Nanobody mutations against a MoaD/ThiS family protein

Target, a MoaD/ThiS family protein from Halobacteria: MVGHQTQNHFGRTATSRRGRRLQTMEVHFDFFGPMRDAVGRKRVTRTFDGTTTVDAALESLCVAFDGLTDHLRDDDGGWTRQVTVTVDGTNVRQLDGYGTTLSDGDVVRLAPPVVGG

Starting nanobody binder, numbered sequentially along the chain: EVQLVESGGGLVQPGGSLRLSCAASGFTSSNGFMAWYRQAPGKGRELVAGIINNVQTHYADSVKGRFTISRDNAKNTLYLQMNSLRPEDTAVYYCAARPLGSGWGRSSPIYWGQGTLVTVSS

Predicted starting complex, target first:
């Protein structure tokens, strides 16, 4: 164990209340622009069983909300580069891209391309 | 190289059952997106059922309660159990996969199998 003390900082053991699985996690998705219109609301919360990534989370959204596919996917079925994806305010391009691991309570924001400058 | 090979299609009477299989190879991450799509004559390809991260399943409204998607990670095989089949389920069924993206911010394309024909008819 090198360097900093890294355990529990703002943490709460919210998952212990259920008594079944300590590995379930919730991720909150905030939608902006056309994606918000396609989903019909600003925020959707999805539960994942065990560790997940941005990649898997976006798949879950596209399966659940047909209207998102045209906004999130390129013609070959991969993810478009025109949507900004952030995890707790940090653009995934500054993290591990679509392979970025998500944690319980993370907020993933999906925003349309920035038009400006 | 990702390869998907479907099997299990055939002719069945209304009310009958079929189980489709999709053997995957070249797919080193078993935690990605896998799904069954179908395409009826003269129609577009539509999602039937998907499984994400081995635990989250989703179904088209037209098949809920009748179809069950599942995955055997040890065999790297995706299944679709189809019960209470109806003539409108007649279609070519395709296995699809999108491996987890790695690194550099590029994501994988969706890969498709060759399809297996399901005909529901008297």
């Amino acid at each position: 164990m090198v360097g900093h003390q890294t355990q529990n900082h703002f943490g709460r053991t919210a998952t212990s209340r259920r008594g079944r699985r300590l590995q379930t996690m919730e991720v909150h998705f905030d939608f902006f622009g056309p994606m918000r219109d396609a989903v019909g609301r600003k925020r959707v919360t999805r539960t994942f069983d065990g560790t997940t990534t941005v990649d898997a989370a976006l798949e879950s959204l596209c399966v659940a909300f047909d209207g998102l596919t045209d906004h999130l996917r390129d013609d070959d079925g991969g993810w478009t580069r025109q949507v900004t994806v952030t995890v707790d305010g940090t653009n995934v391009r500054q993290l591990d891209g679509y392979g970025t691991t998500l944690s319980d309570g993370d907020v993933v924001r999906l925003a349309p391309p920035v038009v400006g400058g | 190289e990702v390869q998907l090979v479907e099997s299990g299609g055939g002719l069945v009477q209304p009310g009958g059952s079929l189980r489709l299989s999709c053997a995957a190879s070249g797919f080193t991450s078993s935690n990605g997106f896998m799904a069954w799509y179908r395409q009826a004559p003269g129609k577009g390809r539509e999602l039937v059922a998907g499984i994400i991260n081995n635990v989250q399943t989703h179904y088209a409204d037209s098949v809920k309660g009748r179809f069950t998607i599942s995955r055997d990670n040890a065999k790297n095989t995706l299944y679709l159990q189809m019960n209470s089949l109806r003539p409108e389920d007649t279609a070519v069924y395709y296995c699809a996969a999108r491996p987890l993206g790695s690194g550099w911010g590029r994501s994988s394309p969706i890969y498709w199998g060759q399809g297996t024909l399901v005909t529901v008819s008297s």

All structures and changes in binding reported here were predicted by computation, and none was measured.

Trial 1. Following N53->R and R106->D in the binder, the target was predicted to be bound far worse than by the starting design, which remained the baseline. N53 in CDR2 had only grazed target T52, and R106 in CDR3 had grazed target R81 and Y98. The variant could not be placed reliably on the target, a loss those light contacts did not explain.

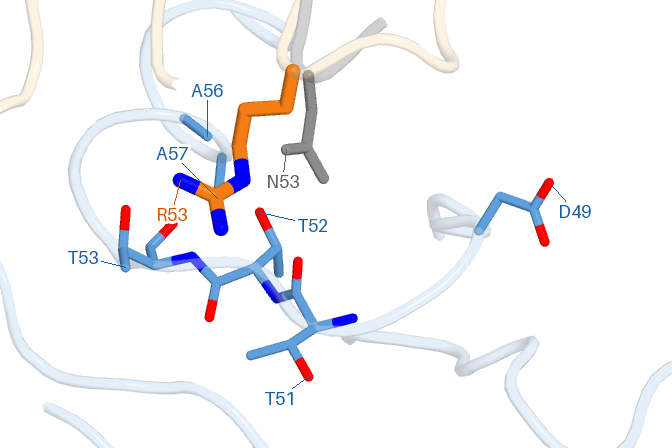
N53->R overlaid on the earlier pose near target T52, T53 and A56, with the old side chain gray, the new one orange and target residues blue. In every panel, a dashed line is a polar contact in that particular model; some don't hold up in repeat predictions, and the text doesn't count them.

Trial 2. The computed outcome of W104->G was a large stabilization of the complex. Neither the tryptophan nor the glycine at this CDR3 position held a steady contact with the target. The benefit may have been indirect, since trading a bulky ring for flexible glycine can let a loop settle differently. This variant became the baseline.

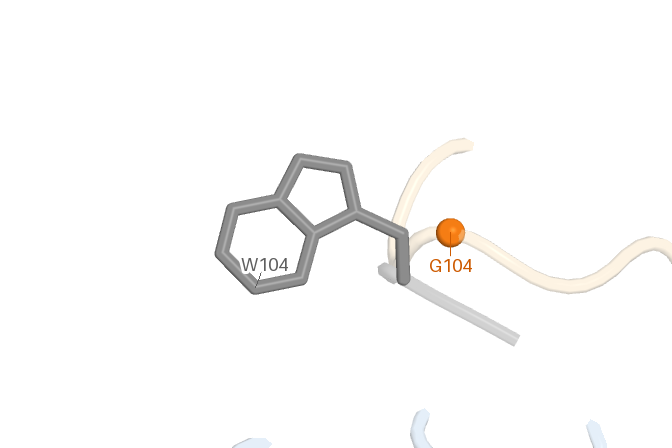
W104->G, with no target residue close enough to be drawn.

Trial 3. The H58->F, I110->Y variant was predicted to bind far less tightly than the baseline and was dropped. H58 in CDR2 had rested against target V63 and hydrogen-bonded to its backbone. I110 in CDR3 had lain against target R73 and G77, sharing a backbone hydrogen bond with target D76. No dependable pose emerged. Phenylalanine cannot supply histidine's hydrogen bond, but either mutation could have been responsible.

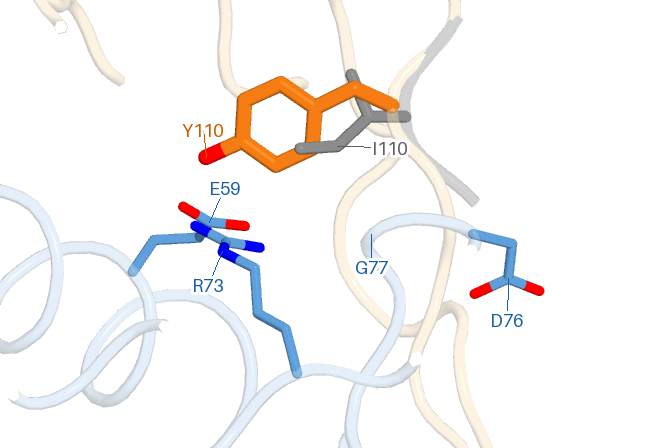
I110->Y overlaid on the earlier pose, with target E59, R73, D76 and G77.

Trial 4. With G101->Y and P109->R in CDR3, the modelled binder held the target far more loosely. The backbone hydrogen bond from G101 to target D55 disappeared, and Y101 found no steady partner, while R109 kept proline's contact with target D76. The pose shifted, costing binder H58 its bond to target V63 and binder L100 its contact with target A56. Tyrosine may have been too large for position 101, though it was not tested alone. The baseline stood.

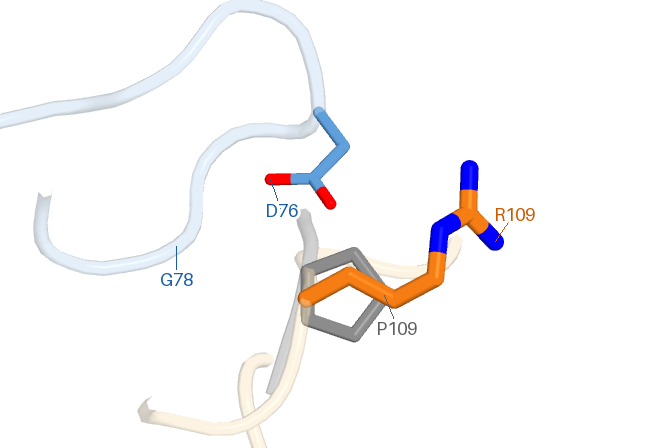
P109->R beside target D76 and G78.

Trial 5. Adding F33->L and S108->N to the binder was expected to make binding much weaker, and neither was kept. F33 in CDR1 had covered E59 and V63 on a target helix, whereas S108 in CDR3 had only brushed target G77 and G78. The variant had no trustworthy placement. Leucine may have covered the helix less well than the flat ring, but its effect could not be separated from that of N108.

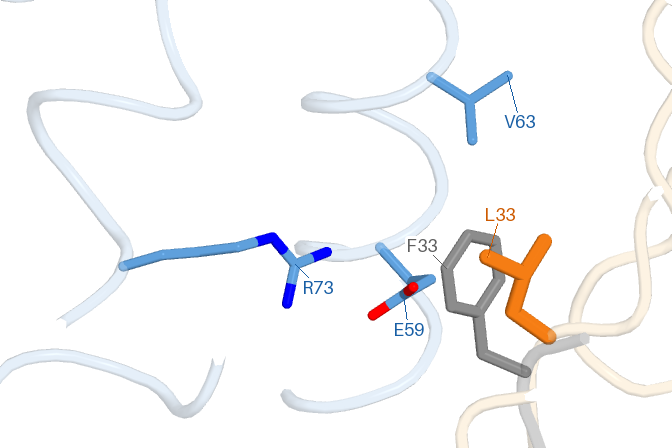
F33->L with target E59, V63 and R73.

Trial 6. Following I110->Y alone, the target was predicted to be bound far worse than by the baseline, which was retained. The tyrosine preserved the contacts with target R73, G77 and D76 and added hydrogen bonds to target E59 and R73. The contacts therefore did not explain the loss, and extra hydrogen bonds were no guarantee of improvement. This mutation could have accounted for trial 3 by itself, leaving the effect of H58->F unknown.

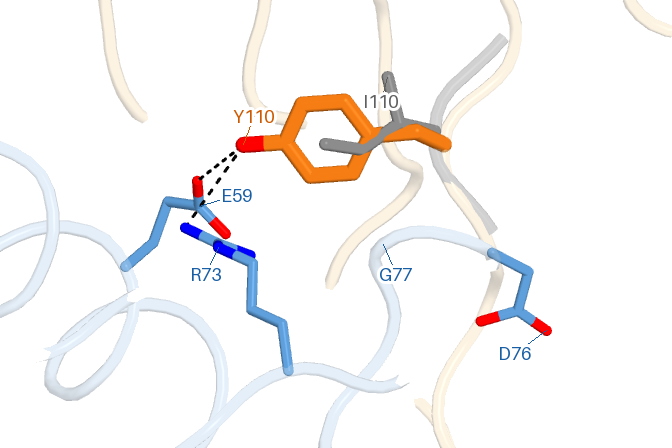
I110->Y among target E59, R73, D76 and G77.

Trial 7. The predicted outcome of G32->S with I110->M was a more stable complex. Binder position 32, in CDR1, had no steady target contact before or after. M110 kept the backbone bond to target D76 and the contact with target G77, but no longer leaned on target R73. Flexible methionine may have suited this loop, or serine may have steadied CDR1; the contacts did not decide between them. Both mutations entered the baseline.

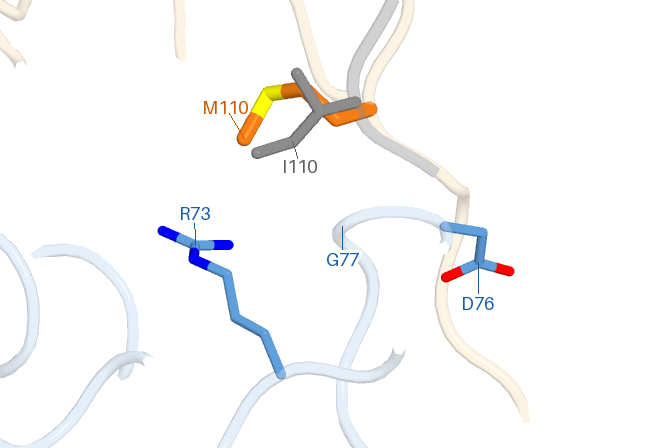
I110->M with target R73, D76 and G77.

Trial 8. The N53->M, R106->Y variant was computed to bind far less tightly than the baseline and was set aside. Binder N53 had made glancing contact with target A56, as had binder R106 with target R81 and Y98, and the variant could not be positioned with confidence. Uncharged replacements thus fared like the charged ones of trial 1. At least one original residue seemed to matter more than its contacts suggested.

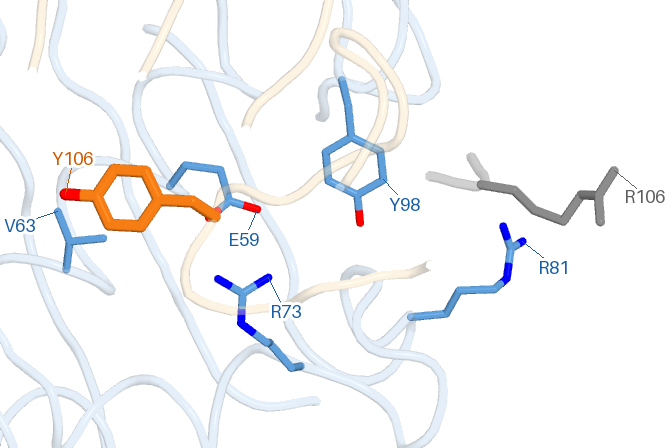
R106->Y overlaid on the earlier pose, with target residues including R73, R81 and Y98.

Trial 9. With L100->Y and P109->H in CDR3, the binder was predicted to hold the target far more loosely. L100 had sat against D55 and A56 of the target helix, and P109 against target D76. No reliable complex was obtained. Tyrosine might have crowded the helix, or losing proline might have loosened the binder's loop. Neither mutation was carried forward.

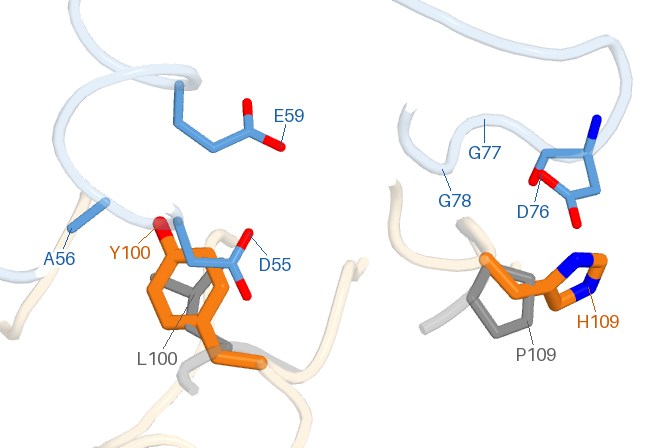
L100->Y and P109->H overlaid on the earlier pose near target D55, A56 and D76.

Trial 10. Adding L100->H and M110->N was expected to weaken binding greatly, so the baseline stayed. Both mutations put polar groups where nonpolar side chains had met the target, L100 at target D55 and A56 and M110 at target G77. The variant's placement was too uncertain to assign new contacts. Burying polar groups without partners is costly, which was a plausible cause at either site.

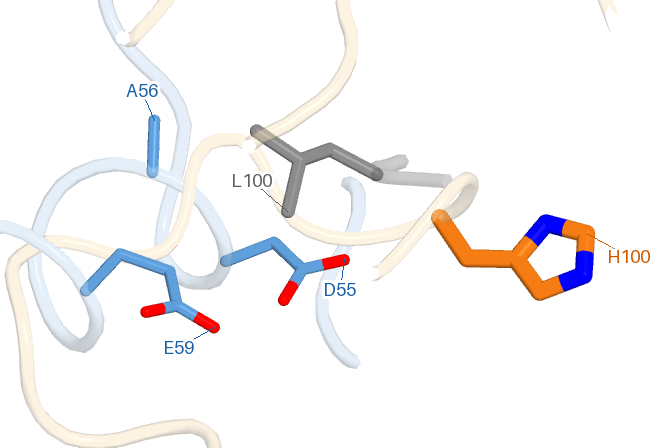
L100->H overlaid on the earlier pose, with target D55, A56 and E59.

Trial 11. The modelled outcome of G103->A was a complex of about unchanged stability. Glycine and alanine at this CDR3 position both just skimmed target D96. There was apparently room for a methyl group but little for it to gain, and the baseline kept G103.

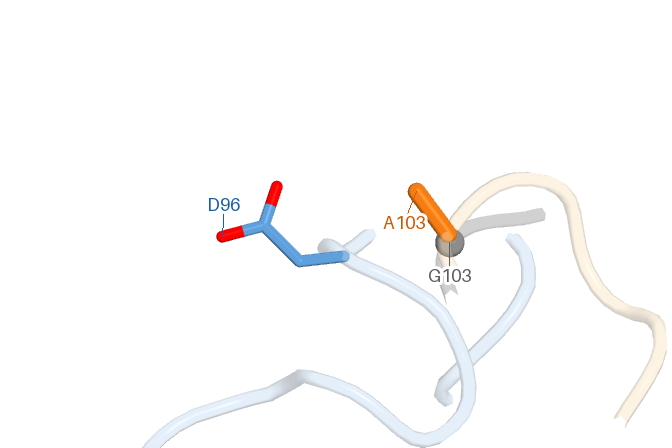
G103->A beside target D96.

Trial 12. The Q56->T, R106->F variant was predicted to bind far less tightly than the baseline and was discarded. Q56 in CDR2 had hydrogen-bonded to target S60, and binder R106 had lightly touched target R81 and Y98. The variant found no convincing pose. Threonine may have been too short to reach the target serine, although the replacement of R106, shared with trials 1 and 8, was also suspect.

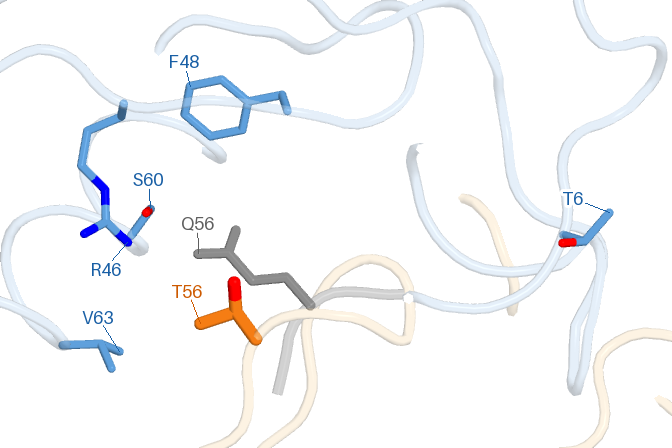
Q56->T with target R46, F48, S60 and V63.

Trial 13. With R98->F and R106->G in CDR3, the binder was computed to hold the target far more loosely. R98 had formed salt bridges with target D55 and E59 and rested on target W79, despite the nearby positive charge of target R73. R106 had been peripheral. The variant could not be placed securely and was not kept. Losing the charge that matched the acidic helix was a likely cause, though R98->F was not isolated.

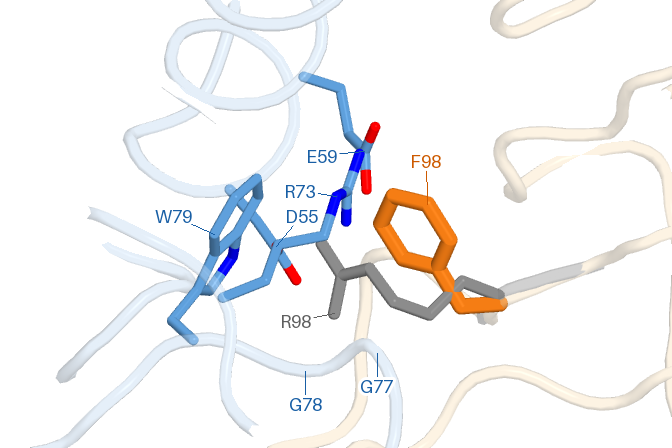
R98->F overlaid on the earlier pose, with target D55, E59, R73 and W79.

Trial 14. Adding S102->K to the binder made essentially no difference to predicted binding. S102 in CDR3 had made backbone-to-backbone hydrogen bonds with target Y98 and G99, whereas lysine only brushed those residues and target D55 and D96. Either the bonds contributed little, or a positive charge near the aspartates offset their loss. The baseline kept serine.

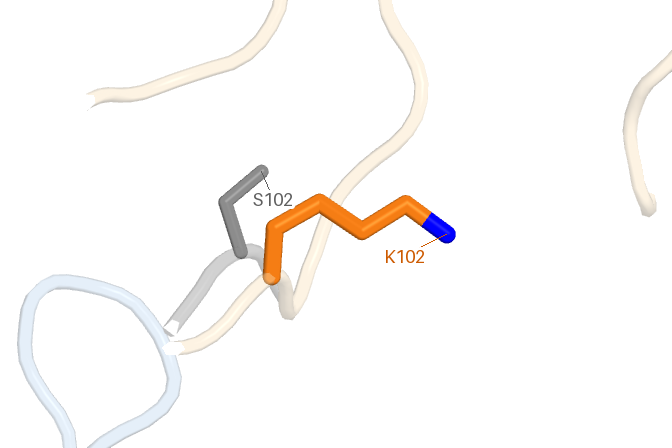
S102->K, with no target residue near enough to be drawn.

Trial 15. Following G105->R and S107->R in CDR3, the target was predicted to be bound far worse than by the baseline. S107 had hydrogen-bonded to the backbone of target W79 and nestled against target W79 and Y98, while G105 had grazed target R81 and Y98. No credible pose was found. The arginines may have been too bulky, or been repelled by target R81, and neither was retained.

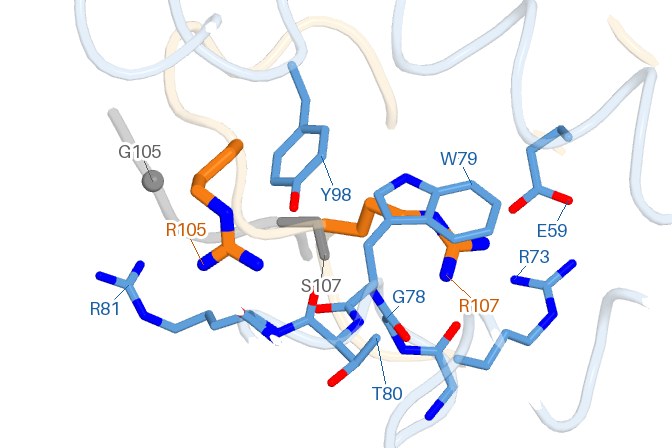
G105->R and S107->R overlaid on the earlier pose near target W79, R81 and Y98.

Trial 16. The computed outcome of G101->A with M110->Y was a complex about as stable as the baseline, which stayed in place. A101 kept the backbone bond to target D55 and added contact with target D55 and Y98, while binder G103 gained a backbone bond to target G99. Y110 retained methionine's contacts, leaned on target R73 and hydrogen-bonded to target E59 and R73. Given trial 6, a gain from alanine may have cancelled a cost from tyrosine.

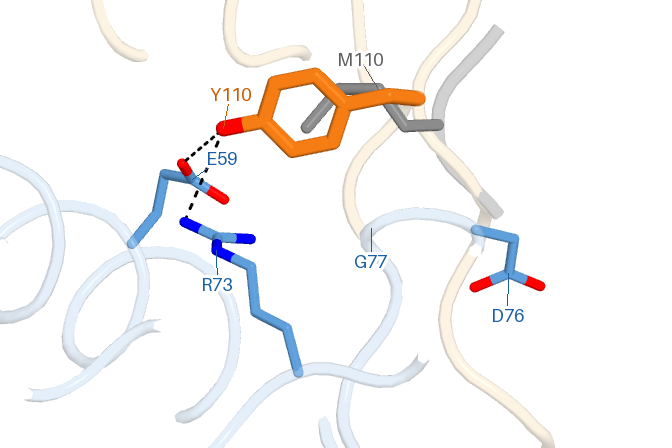
M110->Y with target E59, R73, D76 and G77.

Trial 17. The G101->A, S102->T variant was predicted to bind more tightly than the baseline and replaced it. A101 again fitted against target D55 and Y98 with its backbone bond intact. T102 gave up serine's backbone bonds to target Y98 and G99 and only skimmed the latter, which now bonded to the backbone of binder G103. Alanine plausibly filled a small space, consistent with trial 16, but threonine could have shared the credit.

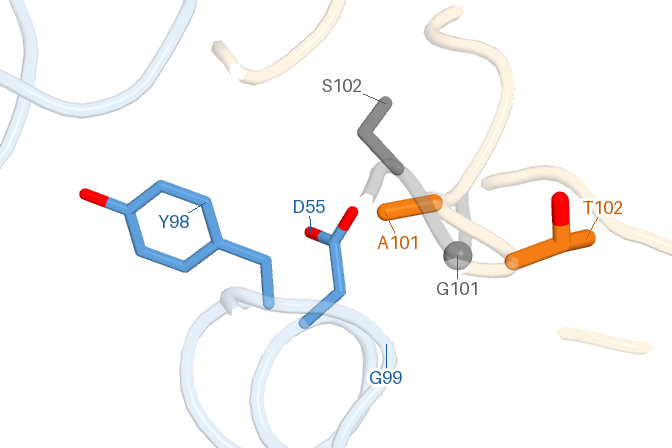
G101->A and S102->T with target D55, Y98 and G99.

Trial 18. With F33->D, the modelled binder held the target far more loosely, and the baseline was kept. The ring had lain across target E59 and V63, and the aspartate variant had no dependable placement. This single mutation removed a broad nonpolar surface and probably put a negative charge near target E59. Together with trial 5, it suggested that this part of the helix favored a large hydrophobic partner.

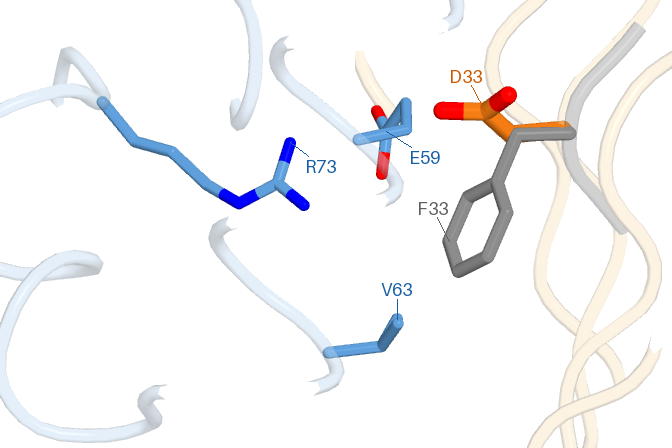
F33->D overlaid on the earlier pose, with target E59, V63 and R73.

Trial 19. Adding L100->H and G103->N was expected to make binding much weaker, and both were rejected. Binder L100 had contacted target D55 and A56, and binder G103 had held the backbone bond to target G99. The variant's pose was unresolved. Every replacement of L100 had accompanied a large loss, which pointed to the leucine, though each had come with a second mutation.

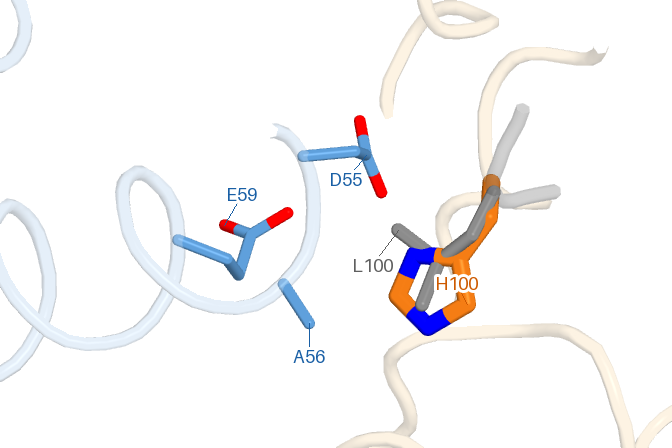
L100->H with target D55, A56 and E59.

The best design came from trial 17 and carried G32->S, G101->A, S102->T, W104->G and I110->M. It was predicted to bind far better than the starting design, with a confidently modelled interface.

Final sequence: EVQLVESGGGLVQPGGSLRLSCAASGFTSSNSFMAWYRQAPGKGRELVAGIINNVQTHYADSVKGRFTISRDNAKNTLYLQMNSLRPEDTAVYYCAARPLATGGGRSSPMYWGQGTLVTVSS

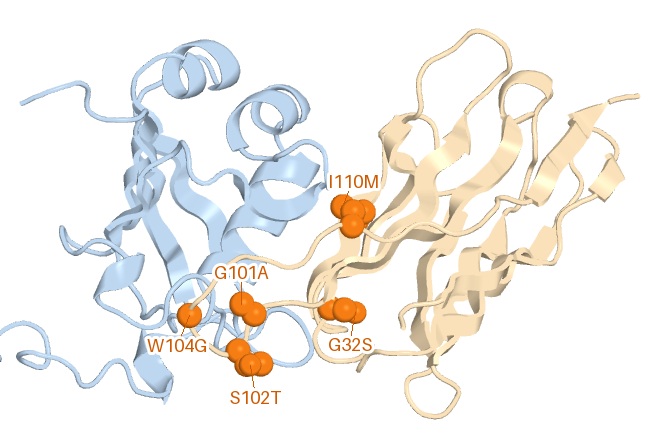
The whole final complex, with the target pale blue, the binder pale orange and the side chains that differ from the start as orange spheres.

Against the target helix spanning D55 to A64, the predictions favored nonpolar cover from binder F33, L47, I52 and L100, with the clearest evidence for F33. Polar contacts completed this face: binder R98 paired with target D55 and E59, binder Q56 bonded to target S60, and binder H58 to the backbone of target V63. Binder L47 and I52 were never varied.

Against the target loops, the predictions favored small CDR3 residues and backbone hydrogen bonds. In the final model, binder A101 lay against target Y98, binder G103 and G104 bonded to target G99 and D96 respectively, and binder S107 bonded to the backbone of target W79. Binder P109 and the flexible, nonpolar M110 met target D76 and G77.

In the binder, the predictions disfavored aspartate at 33, tryptophan at 104 and tyrosine at 110, each on the evidence of a single mutation. Less certainly, from paired mutations, they disfavored rings at 100 or 101, arginines at 105 and 107, and replacing R98 or R106, even though the latter ended up against the like-charged target R81.